Antibody Fv variants against a DUF2835 domain-containing protein

The target is a DUF2835 domain-containing protein from Gammaproteobacteria: MKEFYFTLSMSYSQCLAYYKGRISAVQVIDDAGRKIRFPANKLLPYMSQIGIRGRFRLLLDANNKFIRLDRVH

The starting Fv, with heavy (HC) and light (LC) chains each numbered sequentially: VH: EVQLVQSGAEVKKPGSSVKVSCKASGYTFNKGIISWVRQAPGQGLEWMGEIFLPLGITYYAQKFQGRVTITADESTSTAYMELSSLRSEDTAVYYCAREAIFGAYSDYWGQGTLVTVSS VL: NFMLTQPHSVSESPGKTVTISCTRSSGDIYINYVQWYQQRPGSAPTTVIYRNNKRQSGVPDRFSGSIDSSSNSASLTISGLKTEDEADYYCQSSDDDQNPAVFGGGTKLTVL

All structures and effects on binding are computed rather than measured, and may be mistaken.

1. LC Tyr30→Phe, in CDR-L1, is predicted to be harmless, with no gain, so the starting design remains the template. Either ring lies against target Arg37, and the backbone hydrogen bond to target Ser24 persists. The hydroxyl appears dispensable, although the variant loses the salt bridge from LC Asp28 to target Arg37 and the backbone hydrogen bond from LC Ile31 to target Ala25.

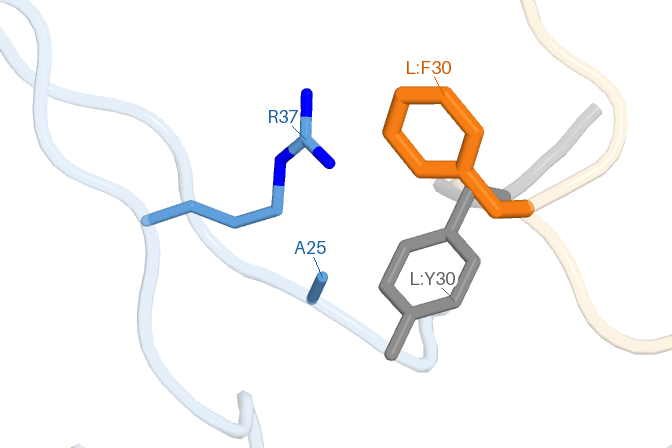
LC Tyr30→Phe near target Ala25 and Arg37, with the old side chain gray, the new one orange and target residues blue. The close-ups each come from a single predicted structure, whose polar contacts are dashed; the discussion ignores those that don't recur across predictions.

2. LC Gln98→Asn, in CDR-L3, leaves predicted affinity about the same and is not adopted. Neither amide has a lasting contact with the target, which probably explains why shortening the side chain matters little. The bond between LC Ile31 and target Ala25 again disappears without evident cost.

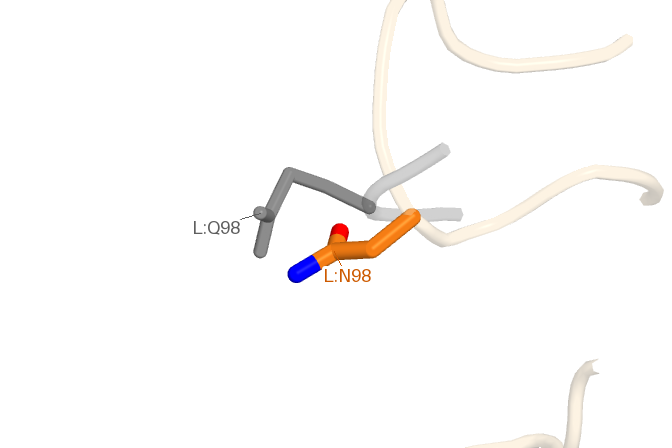
LC Gln98→Asn, with no target residue close enough to show.

3. HC Glu50→Asp + HC Leu55→Gly + LC Asp97→Pro is predicted to be very harmful. In the template's CDR-H2, Glu50 forms salt bridges with target Lys20 and Arg22, and Leu55 rests on target Tyr12; LC Asp97, in CDR-L3, has no stable partner. The variant cannot be placed reliably on the target. A shorter acid may fail to reach the basic pair, but glycine and proline could also disturb their loops.

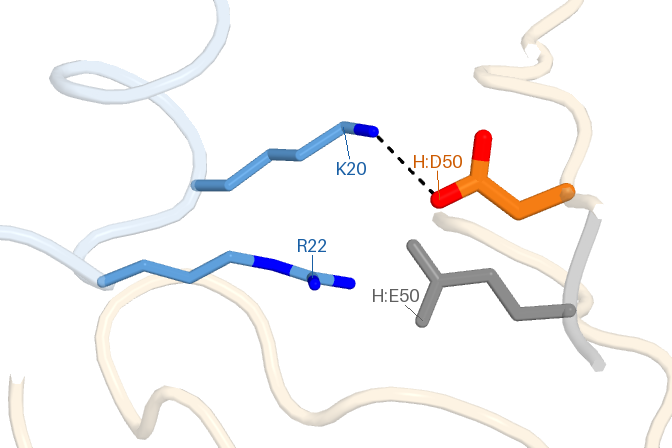
HC Glu50→Asp near target Lys20 and Arg22.

4. With LC Asp28→Glu, predicted affinity is lower. The CDR-L1 aspartate pairs with target Arg37, whereas the glutamate variant has no well-defined binding mode. Since the charge is unchanged, the extra methylene may put the carboxylate in a less suitable position.

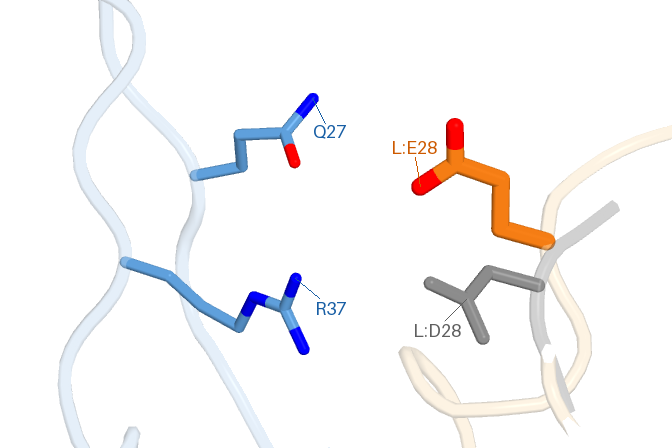
LC Asp28→Glu near target Gln27 and Arg37.

5. HC Ile33→Asp makes the Fv far less likely to bind, by the model. This CDR-H1 isoleucine packs against target Lys20, and the modelled complex becomes uncertain after the mutation. Lysine has a long hydrocarbon stem as well as a charge, so an acid may remove useful nonpolar cover while repelling HC Glu50, which already pairs with that lysine.

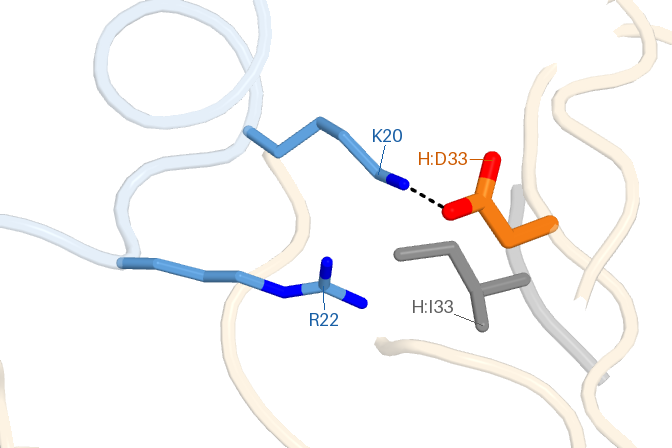
HC Ile33→Asp near target Lys20 and Arg22.

6. HC Ala104→Ile, in CDR-H3, is predicted to be harmful. The alanine shares a main-chain hydrogen bond with target Lys20. Isoleucine could in principle do the same, but its branched side chain may obstruct the close approach required. The variant's structure is too uncertain to confirm this.

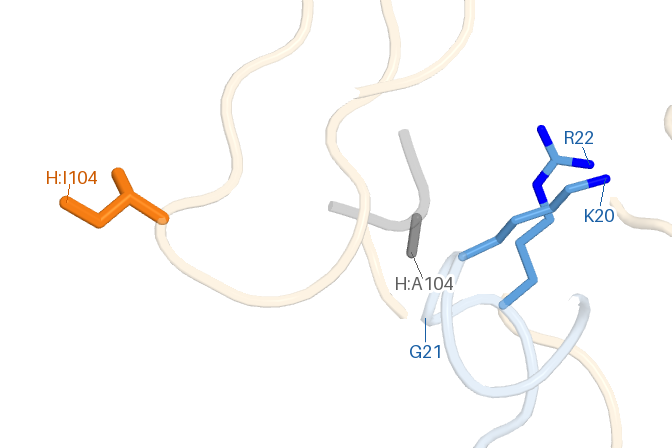
HC Ala104→Ile, overlaid on the template's pose, near target Lys20, Gly21 and Arg22.

7. HC Phe52→Glu + HC Leu55→Trp + LC Pro100→Trp gives much lower predicted affinity. In the template, HC Phe52 lies on target Leu16 and Lys20, HC Leu55 meets target Tyr12, and the backbone of LC Pro100 hydrogen-bonds to target Arg22. No dependable arrangement emerges for the variant. A charge beside nonpolar surface and two bulky indoles are all plausible causes, and the trial cannot separate them.

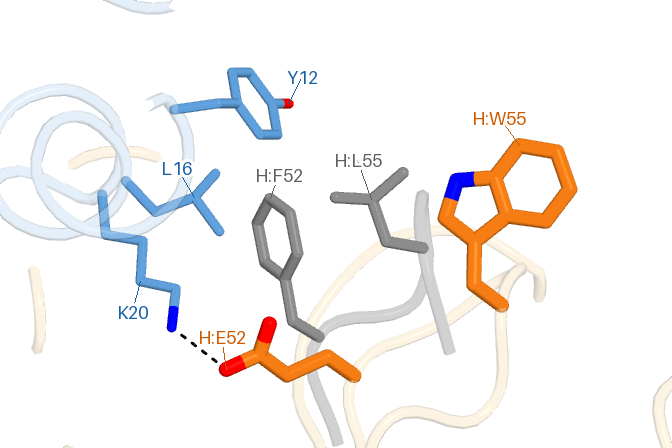
HC Phe52→Glu + HC Leu55→Trp near target Tyr12, Leu16 and Lys20.

8. HC Glu99→Tyr leaves the design less likely to bind, by the model. The CDR-H3 glutamate joins HC Glu50 in pairing with target Arg22. A neutral, larger phenol cannot replace that salt bridge, which may be why the Fv no longer settles into a clear position.

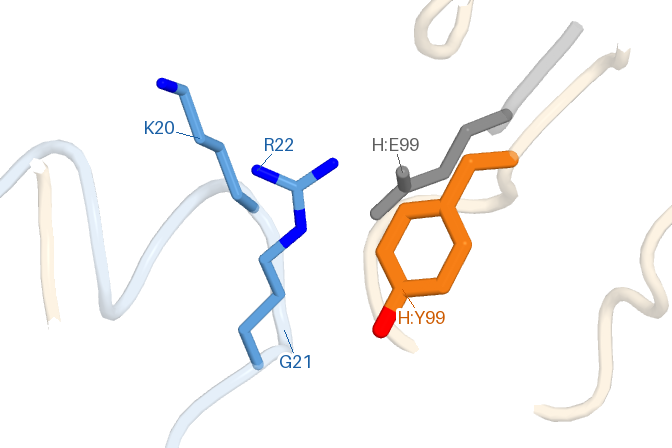
HC Glu99→Tyr near target Lys20, Gly21 and Arg22.

9. HC Phe102→Gly is predicted to be helpful, and the variant becomes the template. The CDR-H3 phenylalanine packs against target Tyr19 and Leu44 and bonds to the backbone of Tyr19. Glycine gives up the packing and bonds to the backbone of target Lys20 instead. Elsewhere, LC Asp97 gains a hydrogen bond to target Ser13, while LC Ile31 loses some hydrogen bonding to target Ser24 and Ala25. Glycine's flexibility may let the loop fit well enough to outweigh the lost ring.

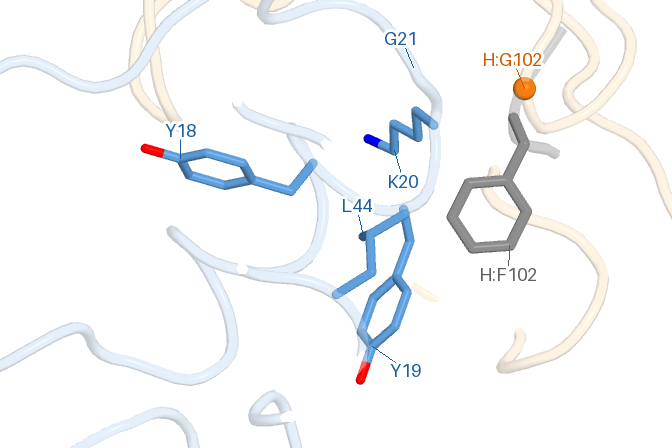
HC Phe102→Gly near target Tyr19, Lys20 and Leu44.

10. For HC Glu99→Tyr + HC Gly103→Glu + LC Tyr30→Ala, predicted affinity is far lower. In the current template, HC Gly103 only grazes target Lys20, while LC Tyr30 covers target Arg37 and hydrogen-bonds to it and to target Ser24 and Gln27. The variant's contacts cannot be assigned. Replacing HC Glu99 with tyrosine is already unfavorable in trial 8; crowding CDR-H3 or removing the CDR-L1 ring may add to the damage.

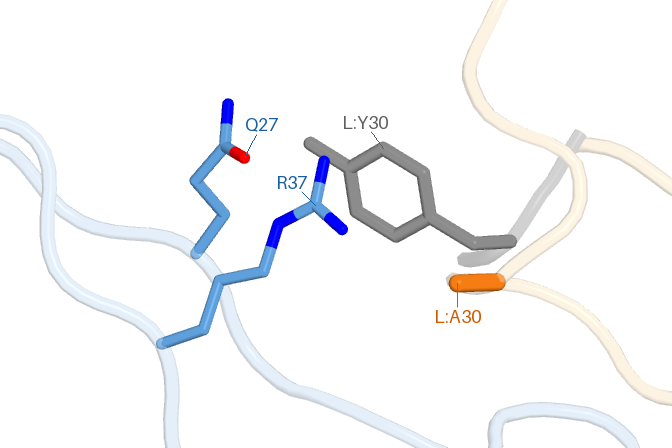
LC Tyr30→Ala near target Gln27 and Arg37.

11. HC Glu50→Leu is predicted to be strongly harmful. Leucine is roughly similar in size but cannot form the salt bridges to target Lys20 and Arg22, and the model finds no convincing complex. As a lone mutation, it supports the importance of this carboxylate more directly than trial 3 does.

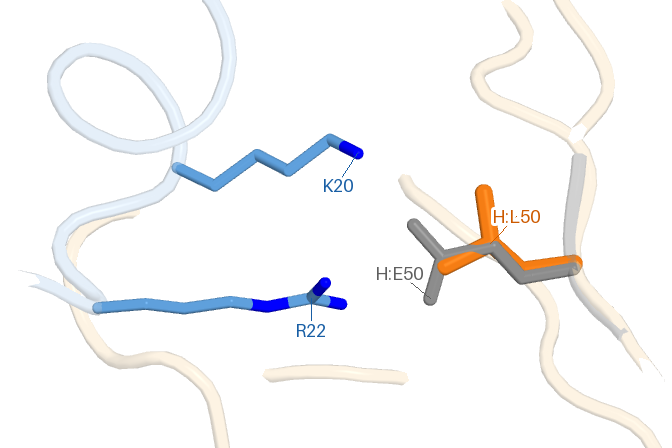
HC Glu50→Leu, overlaid on the template's pose, near target Lys20 and Arg22.

12. HC Ile33→Asp + HC Glu99→Asp + HC Gly103→Leu makes binding much less likely, by the model. The mutations replace nonpolar packing on target Lys20, shorten an acid paired with target Arg22, and add bulk where glycine skims Lys20. The resulting geometry is unresolved. Judging by trial 5, the mutation at HC 33 could suffice, so little can be concluded about the other two.

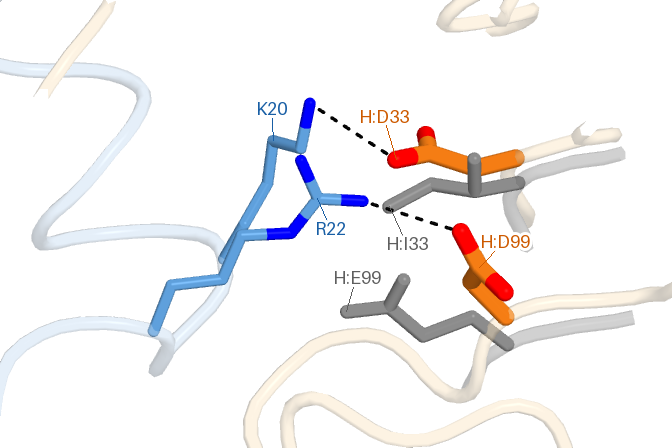
HC Ile33→Asp + HC Glu99→Asp near target Lys20 and Arg22.

13. LC Gln98→Asn, now on the template carrying HC Gly102, is predicted to be harmless, and the template is unchanged. Neither side chain engages the target steadily. The backbone bond from LC Ile31 to target Ala25 is gained here and lost in trial 2, suggesting that it has little influence on either outcome.

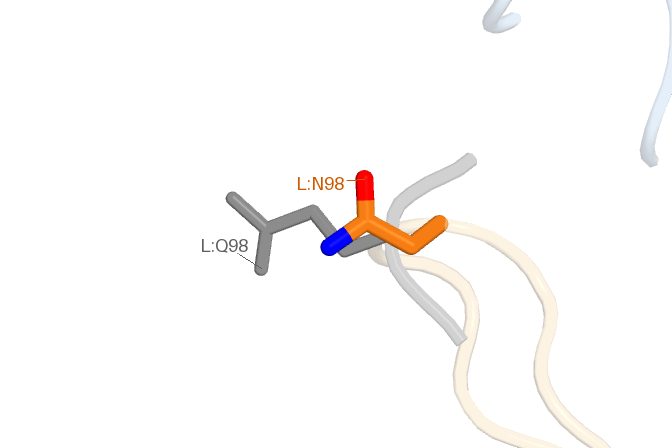
LC Gln98→Asn, with no target residue within drawing range.

14. HC Phe52→Pro + HC Glu99→Ala + LC Tyr33→Arg sharply lowers predicted affinity. LC Tyr33, in CDR-L1, lies along the target loop from Gly21 to Ser24 and bonds to the backbone of Arg22. The variant, whose placement is unreliable, may bring a positive charge near target Arg22 while removing one of its acidic partners. Proline may also distort CDR-H2 where it meets target Leu16 and Lys20. No single mutation can be blamed.

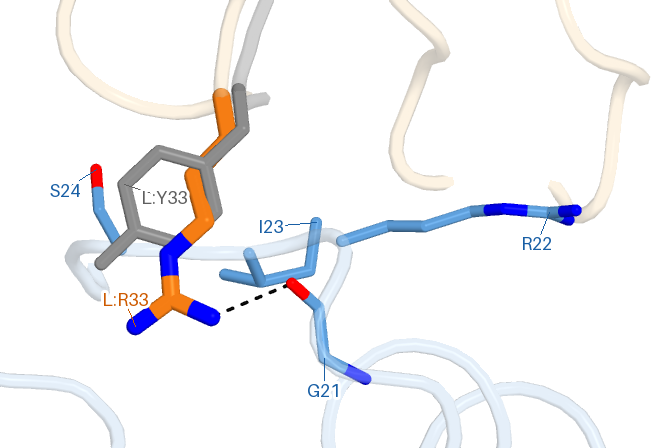
LC Tyr33→Arg near target Gly21, Arg22, Ile23 and Ser24.

15. With LC Tyr30→Phe + LC Asp96→Thr + LC Ala101→Leu, predicted affinity is much higher, and all three mutations enter the template. LC Phe30 stays against target Arg37 but lacks the tyrosine's hydrogen bonds. In CDR-L3, Thr96 packs against target Ile23, which aspartate only brushes, and Leu101 reaches target Arg22, where alanine has no steady contact. HC Tyr59 now meets target Lys20, and LC Asn99 touches target Ala17 and replaces LC Pro100 as a backbone partner of Arg22. The contacts of LC Tyr33 with target Gly21 and LC Asp97 with target Ser13 lapse. Better nonpolar packing by CDR-L3 is a plausible explanation, since LC Phe30 alone is neutral in trial 1, but none of the three is isolated on this template.

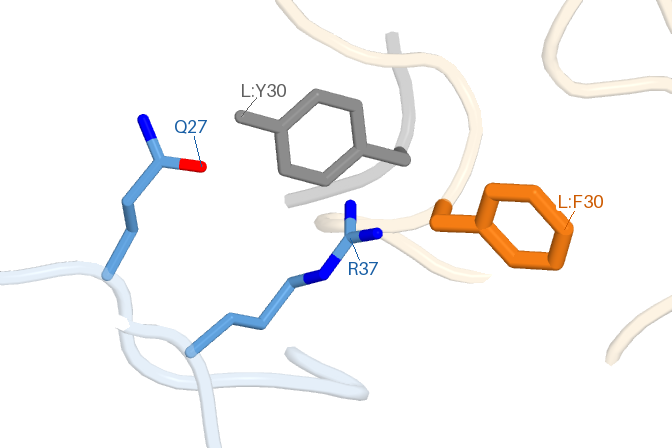
LC Tyr30→Phe near target Gln27 and Arg37.

16. HC Phe52→Leu is predicted to be helpful and is carried forward. The ring packs against target Leu16 and Lys20, whereas leucine makes only glancing contact with target Leu16 and Tyr19. HC Leu55 also leaves target Tyr12. These reduced contacts do not explain the gain, though a smaller nonpolar residue might let neighboring loops seat more easily.

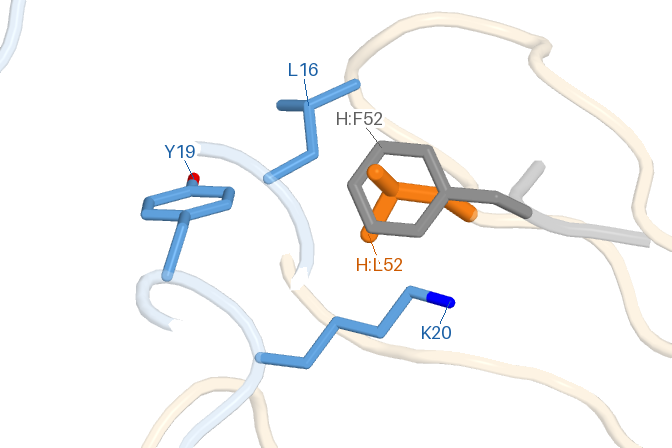
HC Phe52→Leu near target Leu16, Tyr19 and Lys20.

17. LC Asn99→Val, in CDR-L3, lowers predicted affinity and is not kept. Valine preserves the packing against target Ala17 and the backbone hydrogen bond to target Arg22, but loses contact with target Lys20, while HC Leu52 gains packing against target Tyr19. The polar amide may suit the surroundings of the lysine better than a branched hydrocarbon does.

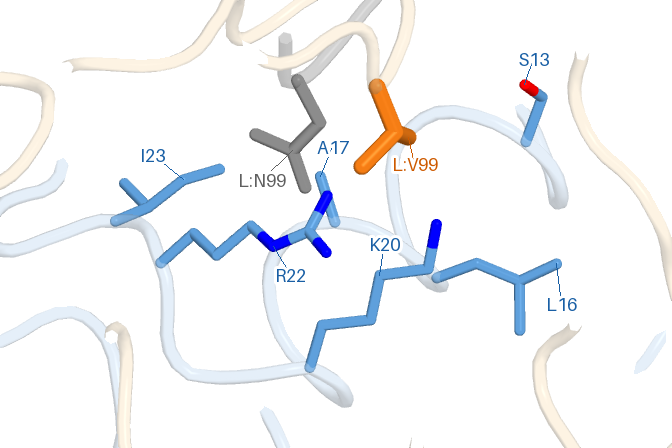
LC Asn99→Val near target Ala17, Lys20 and Arg22.

The best design is the template from trial 16, with much higher predicted affinity than the start. It carries HC Phe52→Leu + HC Phe102→Gly + LC Tyr30→Phe + LC Asp96→Thr + LC Ala101→Leu.

Its sequence is: VH: EVQLVQSGAEVKKPGSSVKVSCKASGYTFNKGIISWVRQAPGQGLEWMGEILLPLGITYYAQKFQGRVTITADESTSTAYMELSSLRSEDTAVYYCAREAIGGAYSDYWGQGTLVTVSS VL: NFMLTQPHSVSESPGKTVTISCTRSSGDIFINYVQWYQQRPGSAPTTVIYRNNKRQSGVPDRFSGSIDSSSNSASLTISGLKTEDEADYYCQSSDTDQNPLVFGGGTKLTVL

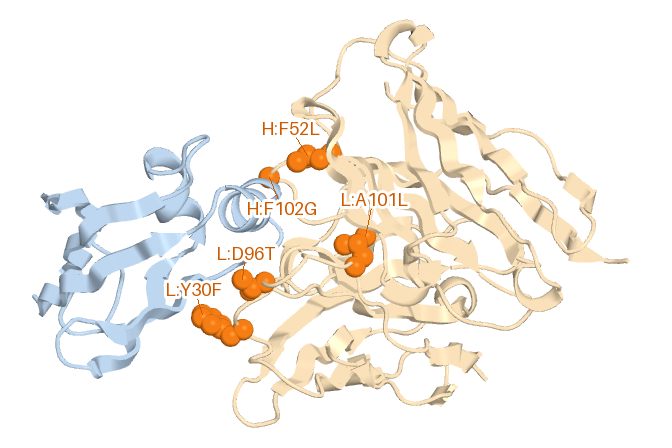
The final complex, with the target pale blue, the binder pale orange and side chains that differ from the start as orange spheres.

The predictions favor a binder that surrounds target Lys20 and Arg22, where a helix gives way to a loop, with both charge and packing. Glutamates at HC 50 and 99 supply the salt bridges. HC Ile33, HC Tyr59 and LC Asn99 lie against the lysine, while LC Tyr33 and LC Leu101 lie against the arginine, with LC Thr96 on neighboring target Ile23. Target Arg37 is served in a similar way, by aspartate at LC 28 and an aromatic ring at LC 30. Backbone hydrogen bonds from HC Gly102, LC Ile31 and LC Tyr33 hold the target stretch from Lys20 to Ala25.

The predictions also favor modest bulk: glycine over phenylalanine at HC 102, alanine over isoleucine at HC 104, and leucine over phenylalanine at HC 52. They argue against leucine at HC 50, tyrosine at HC 99, an acid at HC 33, a longer acid at LC 28 and valine at LC 99. Although the site is basic, a negative charge appears to help only where its position and reach fit.